User: A tryptophan sits in a loop at a site on Arabidopsis thaliana THO complex subunit 6 (THO6), a site that also holds several prolines and acidic residues. What does a nanobody need to fit there?

The target sequence is MYGDATNWNEDEYRESILKEREIETRTVFRTAWAPPARISNPDAFVVASSDGTLAFHSLNSLVSQSASFGYSKGQDVMVAEPERVVRAHEGPAYDVKFYGEDEDALLLSCGDDGRVRGWKWREFAESDVSLHLKENHLKPLLELINPQHKGPWGALSPMPEINAMSVDPQSGSVFTAAGDSCAYCWDVESGKIKMTFKGHSDYLHTVVSRSSASQILTGSEDGTARIWDCKTGKCVKVIGSQDKKSRLRVSSMALDGSESWLVCGQGKNLALWNLPASECVQTIPIPAHVQDVMFDEKQILTVGAEPLLRRFDLNGALLSQIHCAPCSVFSISLHPAGVVAVGGYGGIVDVISQFGSHLCTFRSSSL

The starting nanobody is DVQLVESGGGLVQAGGSLRLSCAASGFTFSRYAMYWGRQAPGKGREWVSGISYSGSSTAYASSVKGRFTISRDNAKNTLYLQMNNLKPEDTALYYCARWLSGRYEFDYWGQGTQVTVSS

Modelled complex:
């Protein structure tokens, strides 16, 4: 395979060409709006991508870049330069969350390498030309590492991936949804697991904290969502069918502000639950597989394996439908001012105003 | 129906190299961790190497670490095992296996490909 001293140079050139084409096929798995800062431009967000990078973007900088970008017939999406980019994970970065508020928050990321990594947002976001130009690798302050498990024949599991995180603002706990079919509660200060939530029979896609009840909710490839008591680690309710014929993964979940309403993205359906009543009150069919959901007050936002952002009321009525630049969309991020960022296939991010107009569309540059 | 078909085995002298392939069909290959295992004549199965569904995490049995390299090509639905510096002790029927997430067990494996290392 490696036959001479110059062999890797030619192979590297060929791989470089293939990697350039692969940049256009990257996926944005998560966007997250940064907490408001005292700085005059608070509208910043972070992009987590399939190449394992986190990229910080300023909306003002994106709008400026977009205004100077010469669109012509047949031209592709603008490639935007981030304010900062780091390689956070080996393999895809699947989720980002902020732990804490304002400038002192931690930026947390999780990924395919089974790790959560955290940075001080202030340090990540501060623009320093010498640091920006010289080093792309701000060292993380925090690292949480999933446990490995033993299997048959003496096998040791690969490091289980971390697919999603949730932060409980009241308790300050961080919860992870892992590929080993468990969710974990982490003590951020010590970096140790405080609680393990075991009961699902397949890997977890999503985790949501329900602070008012000291609970978390998990959604799994096994076709169920589960509600867990954070104090005991016990499952208190199983939602959905474990029937093999009706098994559809629960890909995403969200709670409204009152934590009384739960929406689950399951296959090509949204299931709306009223948790005090323990009832599924509505099932909304979606033409494509649901990939993310969230609440905007009492309205449901959803994206999926199609280039559309859809909005529904609690009765299942479609309120709006906005075309998105990614042909498959994996992330919705809602800013308190009503601005929405969506990201997906092609490394593309669309930023949509509270009135439905596109503020900018870009392909996030990476390392 | 899940199918795993191994190939690339054969007779090789000690110190030689072989590259095994496992063609997968009947499931979404890119969503599963995959393993190579082996079974020597008259012995039980043992694991050789495992790889996460994206390829970002690998694990090796101590007996092959540094000599074998597991990889995958999700676009071609194919799992690979590059075996270097082969020893007579590596003589076995080699299987690829699909890892069942959540149970830490294998739920499907192929018929295997024979590797024979002569001294």

Expert: All the structures and binding effects discussed here are predicted by computation, and none is measured. The starting nanobody has no reliably modelled pose, and it serves as the baseline until a candidate outranks it. Mutations are always in the binder, and numbering runs sequentially along each chain, without an antibody scheme.

User: What does S56K/G102K do?

Expert: It ranks just as poorly as the start, which remains the baseline. Adding lysines to CDR2 and CDR3 leaves the pose unresolved, so there are no contacts to interpret.

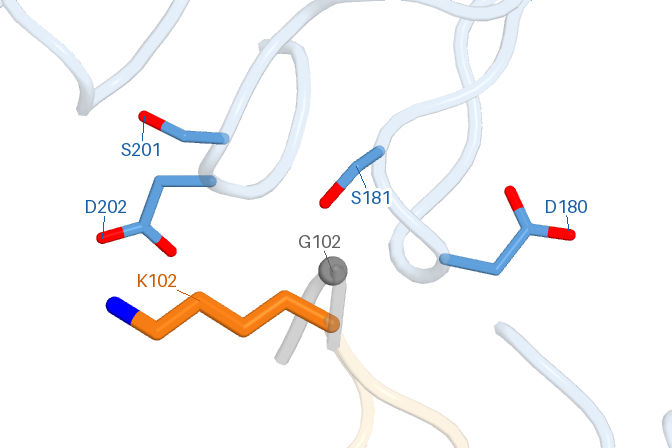
G102K is shown with target D180, S181, S201 and D202, with the old side chain gray, the new one orange and target residues blue. Only one of the repeated predictions is pictured each time, with dashes for its possible hydrogen bonds; the text counts only contacts that most of the models share.

User: How about R31S/A33W in CDR1?

Expert: Predicted binding is greatly improved, and this becomes the baseline. A defined pose emerges, with binder W33 lying against target S157, P158, P160 and D180, while binder S31 grazes target Y203. Aromatic rings pair well with prolines, which may help here, but the two mutations cannot be credited separately.

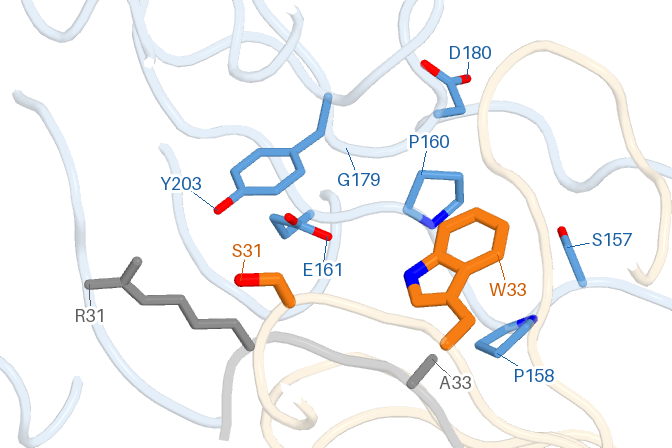
A33W and R31S are shown with target S157, P158, P160, E161, G179, D180 and Y203.

User: And I51Y in CDR2?

Expert: It ranks far worse and is dropped. Binder I51 only brushes target P158, yet with tyrosine there is no dependable pose. So small a contact hardly explains the loss; perhaps the larger ring disturbs the nanobody's own packing.

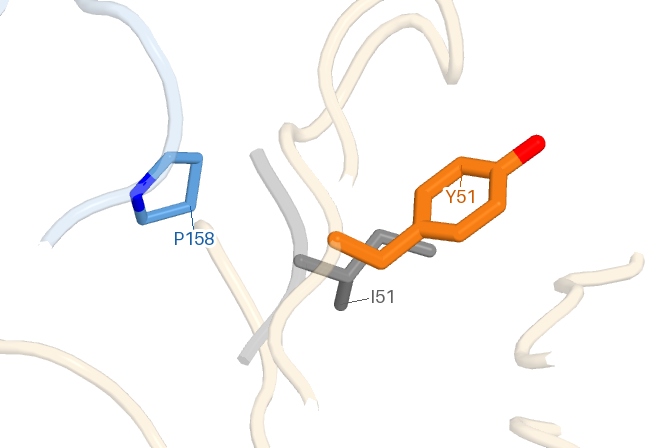
I51Y is shown with target P158.

User: What happens with A59Y/L100K?

Expert: Predicted binding is essentially unchanged, so the baseline stays. In CDR2, binder A59 rests on target L156, whereas the tyrosine meets target Q148 in a shifted pose. Neither side chain at CDR3 position 100 keeps a contact. Binder W47 and Y53 gain hydrogen bonds to target W153 and D112, respectively, but binder W33 loses much of its packing, possibly cancelling the gains.

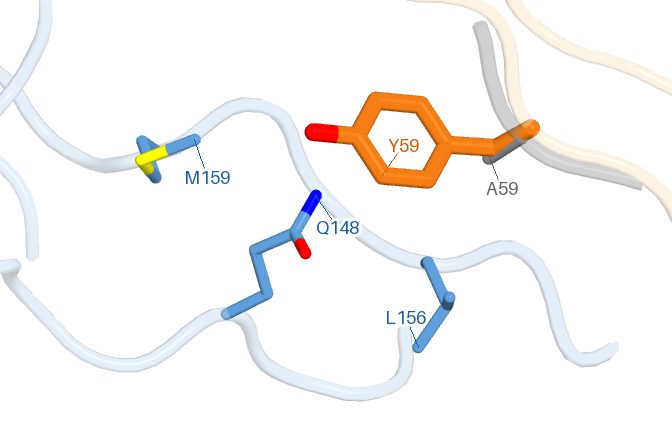
A59Y is shown with target Q148, L156 and M159, with the old binder overlaid on the new pose.

User: What about S31R/S57R/A59Y?

Expert: This candidate is computed to be unfavorable and is set aside. In the baseline, CDR2 residue S57 hydrogen-bonds to the backbone of target M159, and binder S31 and A59 touch target Y203 and L156, respectively. The candidate cannot be placed with confidence, so the cause is unclear.

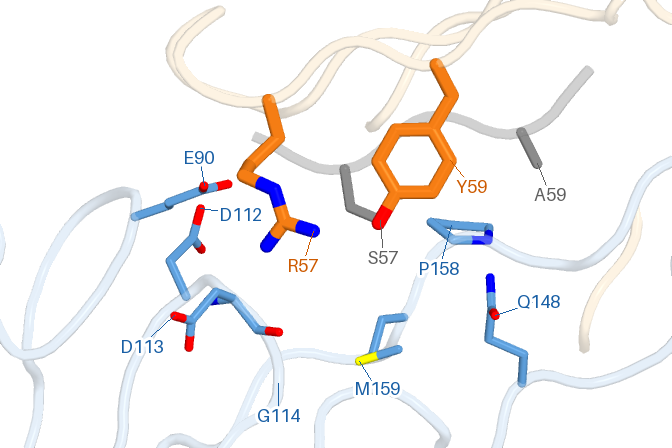
S57R and A59Y are shown with target E90, D112, D113, G114, Q148, P158 and M159.

User: And S31R/W33A/S57R/A59Y/S101K?

Expert: It ranks better and becomes the baseline, returning CDR1 to its starting sequence. The pose shifts, with binder R31 making no lasting contact and A33 only skimming target P158. In CDR3, position 101 trades serine's hydrogen bonds to target G179 and S181 for a lysine salt bridge with target E161 and packing against Y203. Binder R57 pairs with target D112, while binder Y59 covers target P158 and takes over the hydrogen bond to the M159 backbone. Binder W47 and Y53 again bond to target W153 and D112.

Positive charges plausibly suit these acidic loops. Only W33A/S101K separates this candidate from the previous one, so that pair matters in this setting.

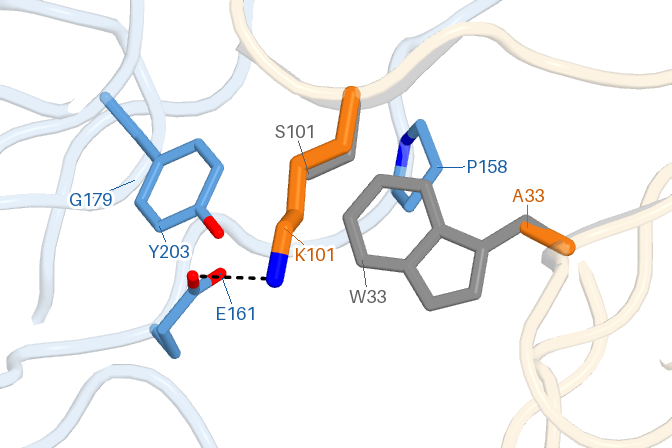
S101K and W33A are shown with target P158, E161, G179 and Y203, with the old binder overlaid on the new pose.

User: What does Y53E do?

Expert: It is predicted to impair binding severely, so tyrosine stays. In CDR2, Y53 lies against target D112 and hydrogen-bonds to it, whereas glutamate holds no contact and is probably repelled by the aspartate. Binder W47 also loses its packing against target W153.

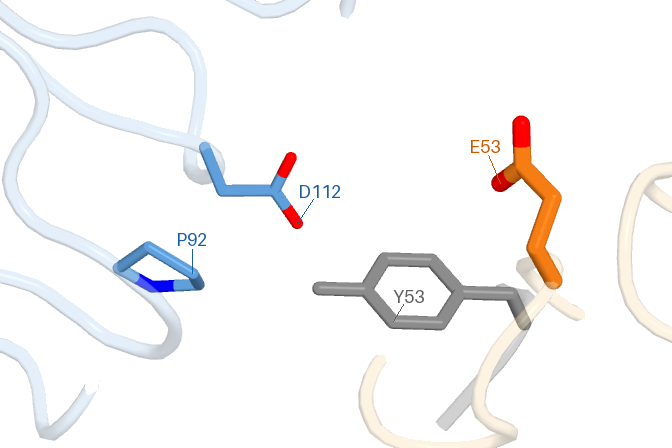
Y53E is shown with target P92 and D112.

User: How does L100K/K101S/R103D in CDR3 fare?

Expert: Predicted binding is reduced, and the baseline holds. The salt bridges from binder K101 to target E161 and from binder R103 to target D202 both disappear. In a shifted pose, binder S101 hydrogen-bonds to target G179 and S181, which apparently does not compensate, while binder K100 and D103 find no stable partner.

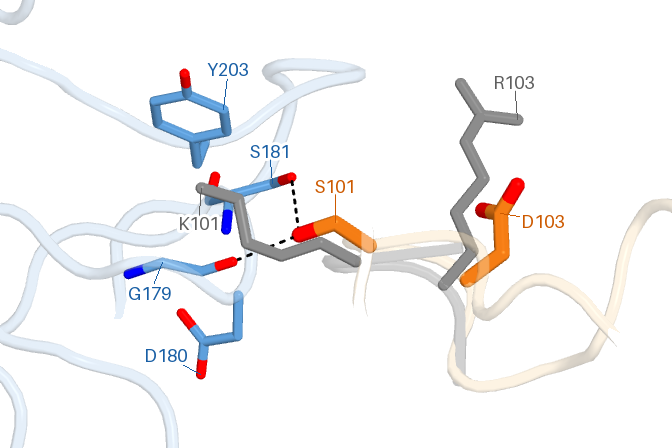
K101S and R103D are shown with target G179, D180, S181 and Y203, with the old binder overlaid on the new pose.

User: And G50S/K101S/R103D?

Expert: It ranks worse and is not kept. The pose moves, with CDR2 residue S50 bonding to the backbone of target L156 and binder S101 to target H149. Both CDR3 salt bridges are again missing, and binder Y35, W47 and Y59 lose hydrogen bonds to the target backbone. Those losses probably outweigh the new bonds.

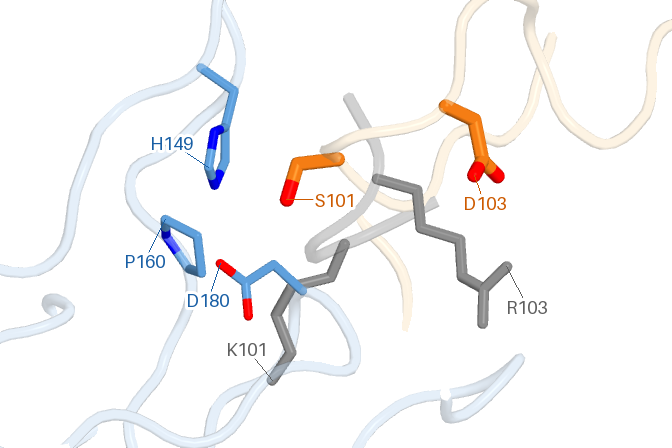
K101S and R103D are shown with target H149, P160 and D180, with the old binder overlaid on the new pose.

User: What comes of S52K/S62D/E105T?

Expert: The combination is computed to be strongly unfavorable and is discarded. Unlike the serine, CDR2 residue K52 engages the target, forming salt bridges with D112 and E161, but binder Y53 and R57 lose their hold on target D112. Framework position 62 remains unengaged, and CDR3 residue T105 presses on target P152, which the glutamate only grazes. The rearrangement around target D112 may be costly, though no single mutation can be blamed.

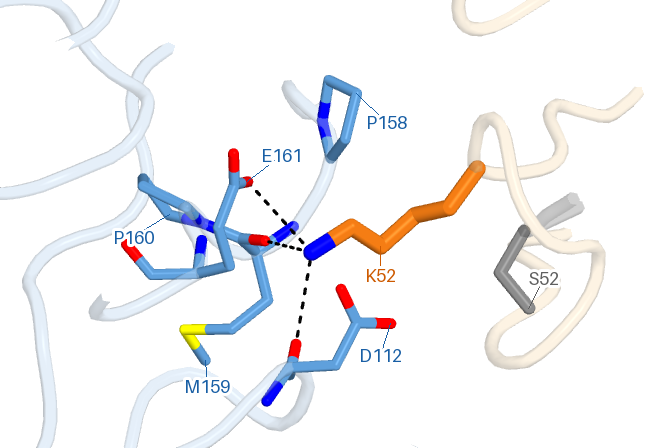
S52K is shown with target D112, P158, M159, P160 and E161.

User: What about S62D/L100S/R103D?

Expert: It ranks slightly worse, leaving the baseline in place. Binder positions 62 and 100 have no persistent contact before or after. Replacing binder R103 removes its salt bridge with target D202, but also a likely repulsion from target R247. Binder Y53 lets go of target D112, while new salt bridges from binder K101 to target D202 and binder R31 to target E221 may soften the loss.

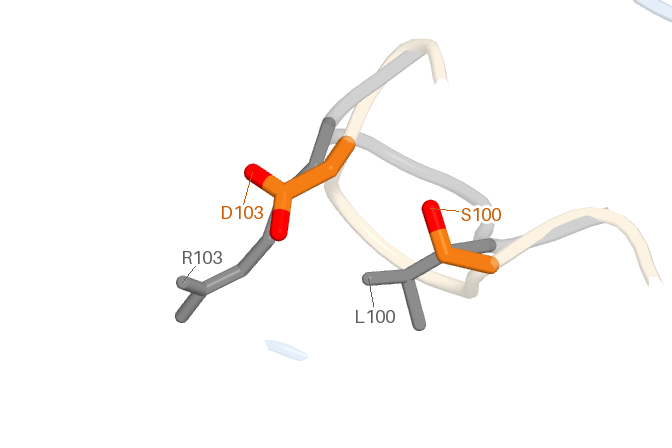
R103D and L100S are shown with the old binder overlaid on the new pose and no target residue near enough to draw.

User: How does A33H/S52K do?

Expert: It is predicted to improve binding and becomes the baseline. Binder H33 packs against target P158, which alanine hardly reaches. Binder K52 takes over the salt bridge with target D112 from binder R57 and also bonds to that aspartate's backbone. Binder G102 gains a backbone hydrogen bond to target G179. Here binder Y53 keeps its contacts, which may explain the contrast with the earlier S52K candidate, though neither mutation is tested alone.

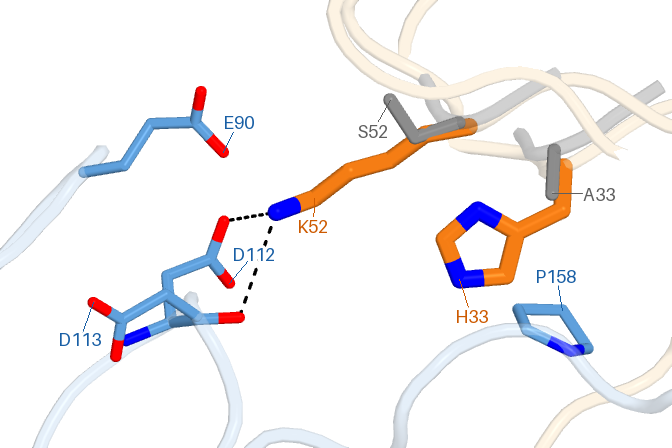
S52K and A33H are shown with target E90, D112, D113 and P158.

User: And K101N?

Expert: Predicted binding is sharply reduced, so lysine is retained. Asparagine hydrogen-bonds to the backbone of target G179 but gives up the salt bridge with target E161 and the packing against Y203. This single mutation suggests that lysine's charge, its reach or both matter here.

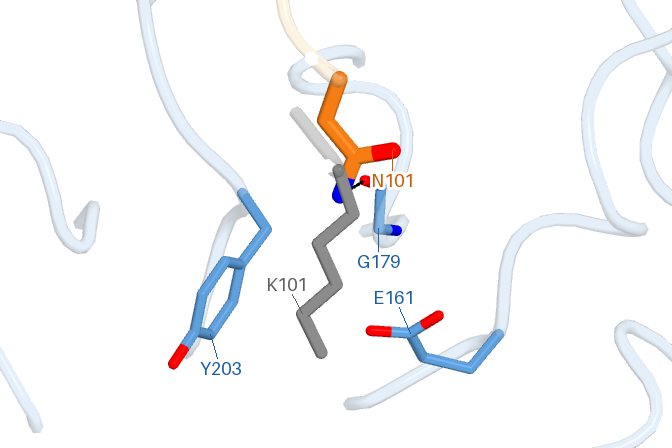
K101N is shown with target E161, G179 and Y203.

User: What does T28M in CDR1 do?

Expert: It ranks about the same and is not carried forward. Neither side chain contacts the target consistently. Elsewhere, binder Y95 gains packing against target W153, while binder K52 and Y59 lose hydrogen bonds to the target backbone.

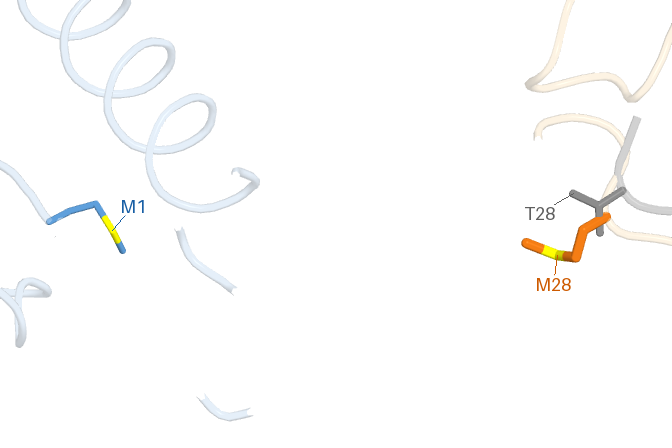
T28M is shown with target M1.

User: Which design ranks best overall?

Expert: The one carrying A33H/S52K/S57R/A59Y/S101K ranks far better than the start, with moderate confidence in its predicted interface.

Its sequence is DVQLVESGGGLVQAGGSLRLSCAASGFTFSRYHMYWGRQAPGKGREWVSGIKYSGSRTYYASSVKGRFTISRDNAKNTLYLQMNNLKPEDTALYYCARWLKGRYEFDYWGQGTQVTVSS

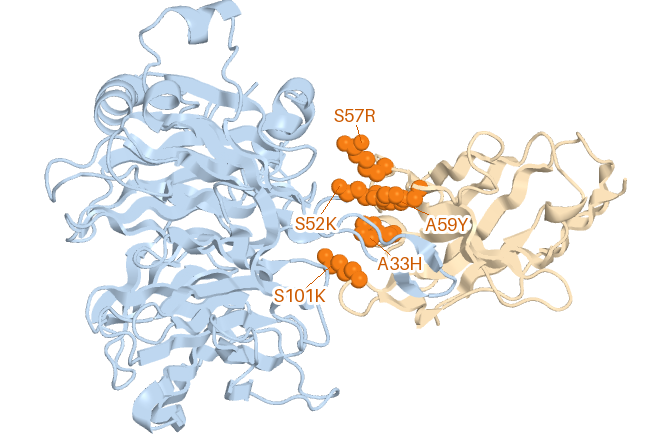
The whole complex is shown with the target pale blue, the binder pale orange and side chains that differ from the start as orange spheres.

User: What does this target want from a binder?

Expert: The predictions favor long, positive side chains facing the acidic loops: binder K101 at target E161, binder K52 at target D112 and binder R57 at target E90. Of these, only K101 is supported by a mutation made alone. Binder R103 at target D202 seems less important. At binder position 53, they favor tyrosine, which both packs against target D112 and hydrogen-bonds to it.

Aromatic residues carry much of the remaining modelled interface. Binder H33, Y35, Y59 and W99 surround target P158, while binder R45, A97, F106 and W109 cradle target W153, whose backbone bonds to binder W47. That cradle is never mutated, so its importance is inferred from contacts alone.

The predictions argue against glutamate at binder position 53, short neutral side chains at 101 and tyrosine at 51. They also favor judging a new salt bridge together with the contacts it displaces.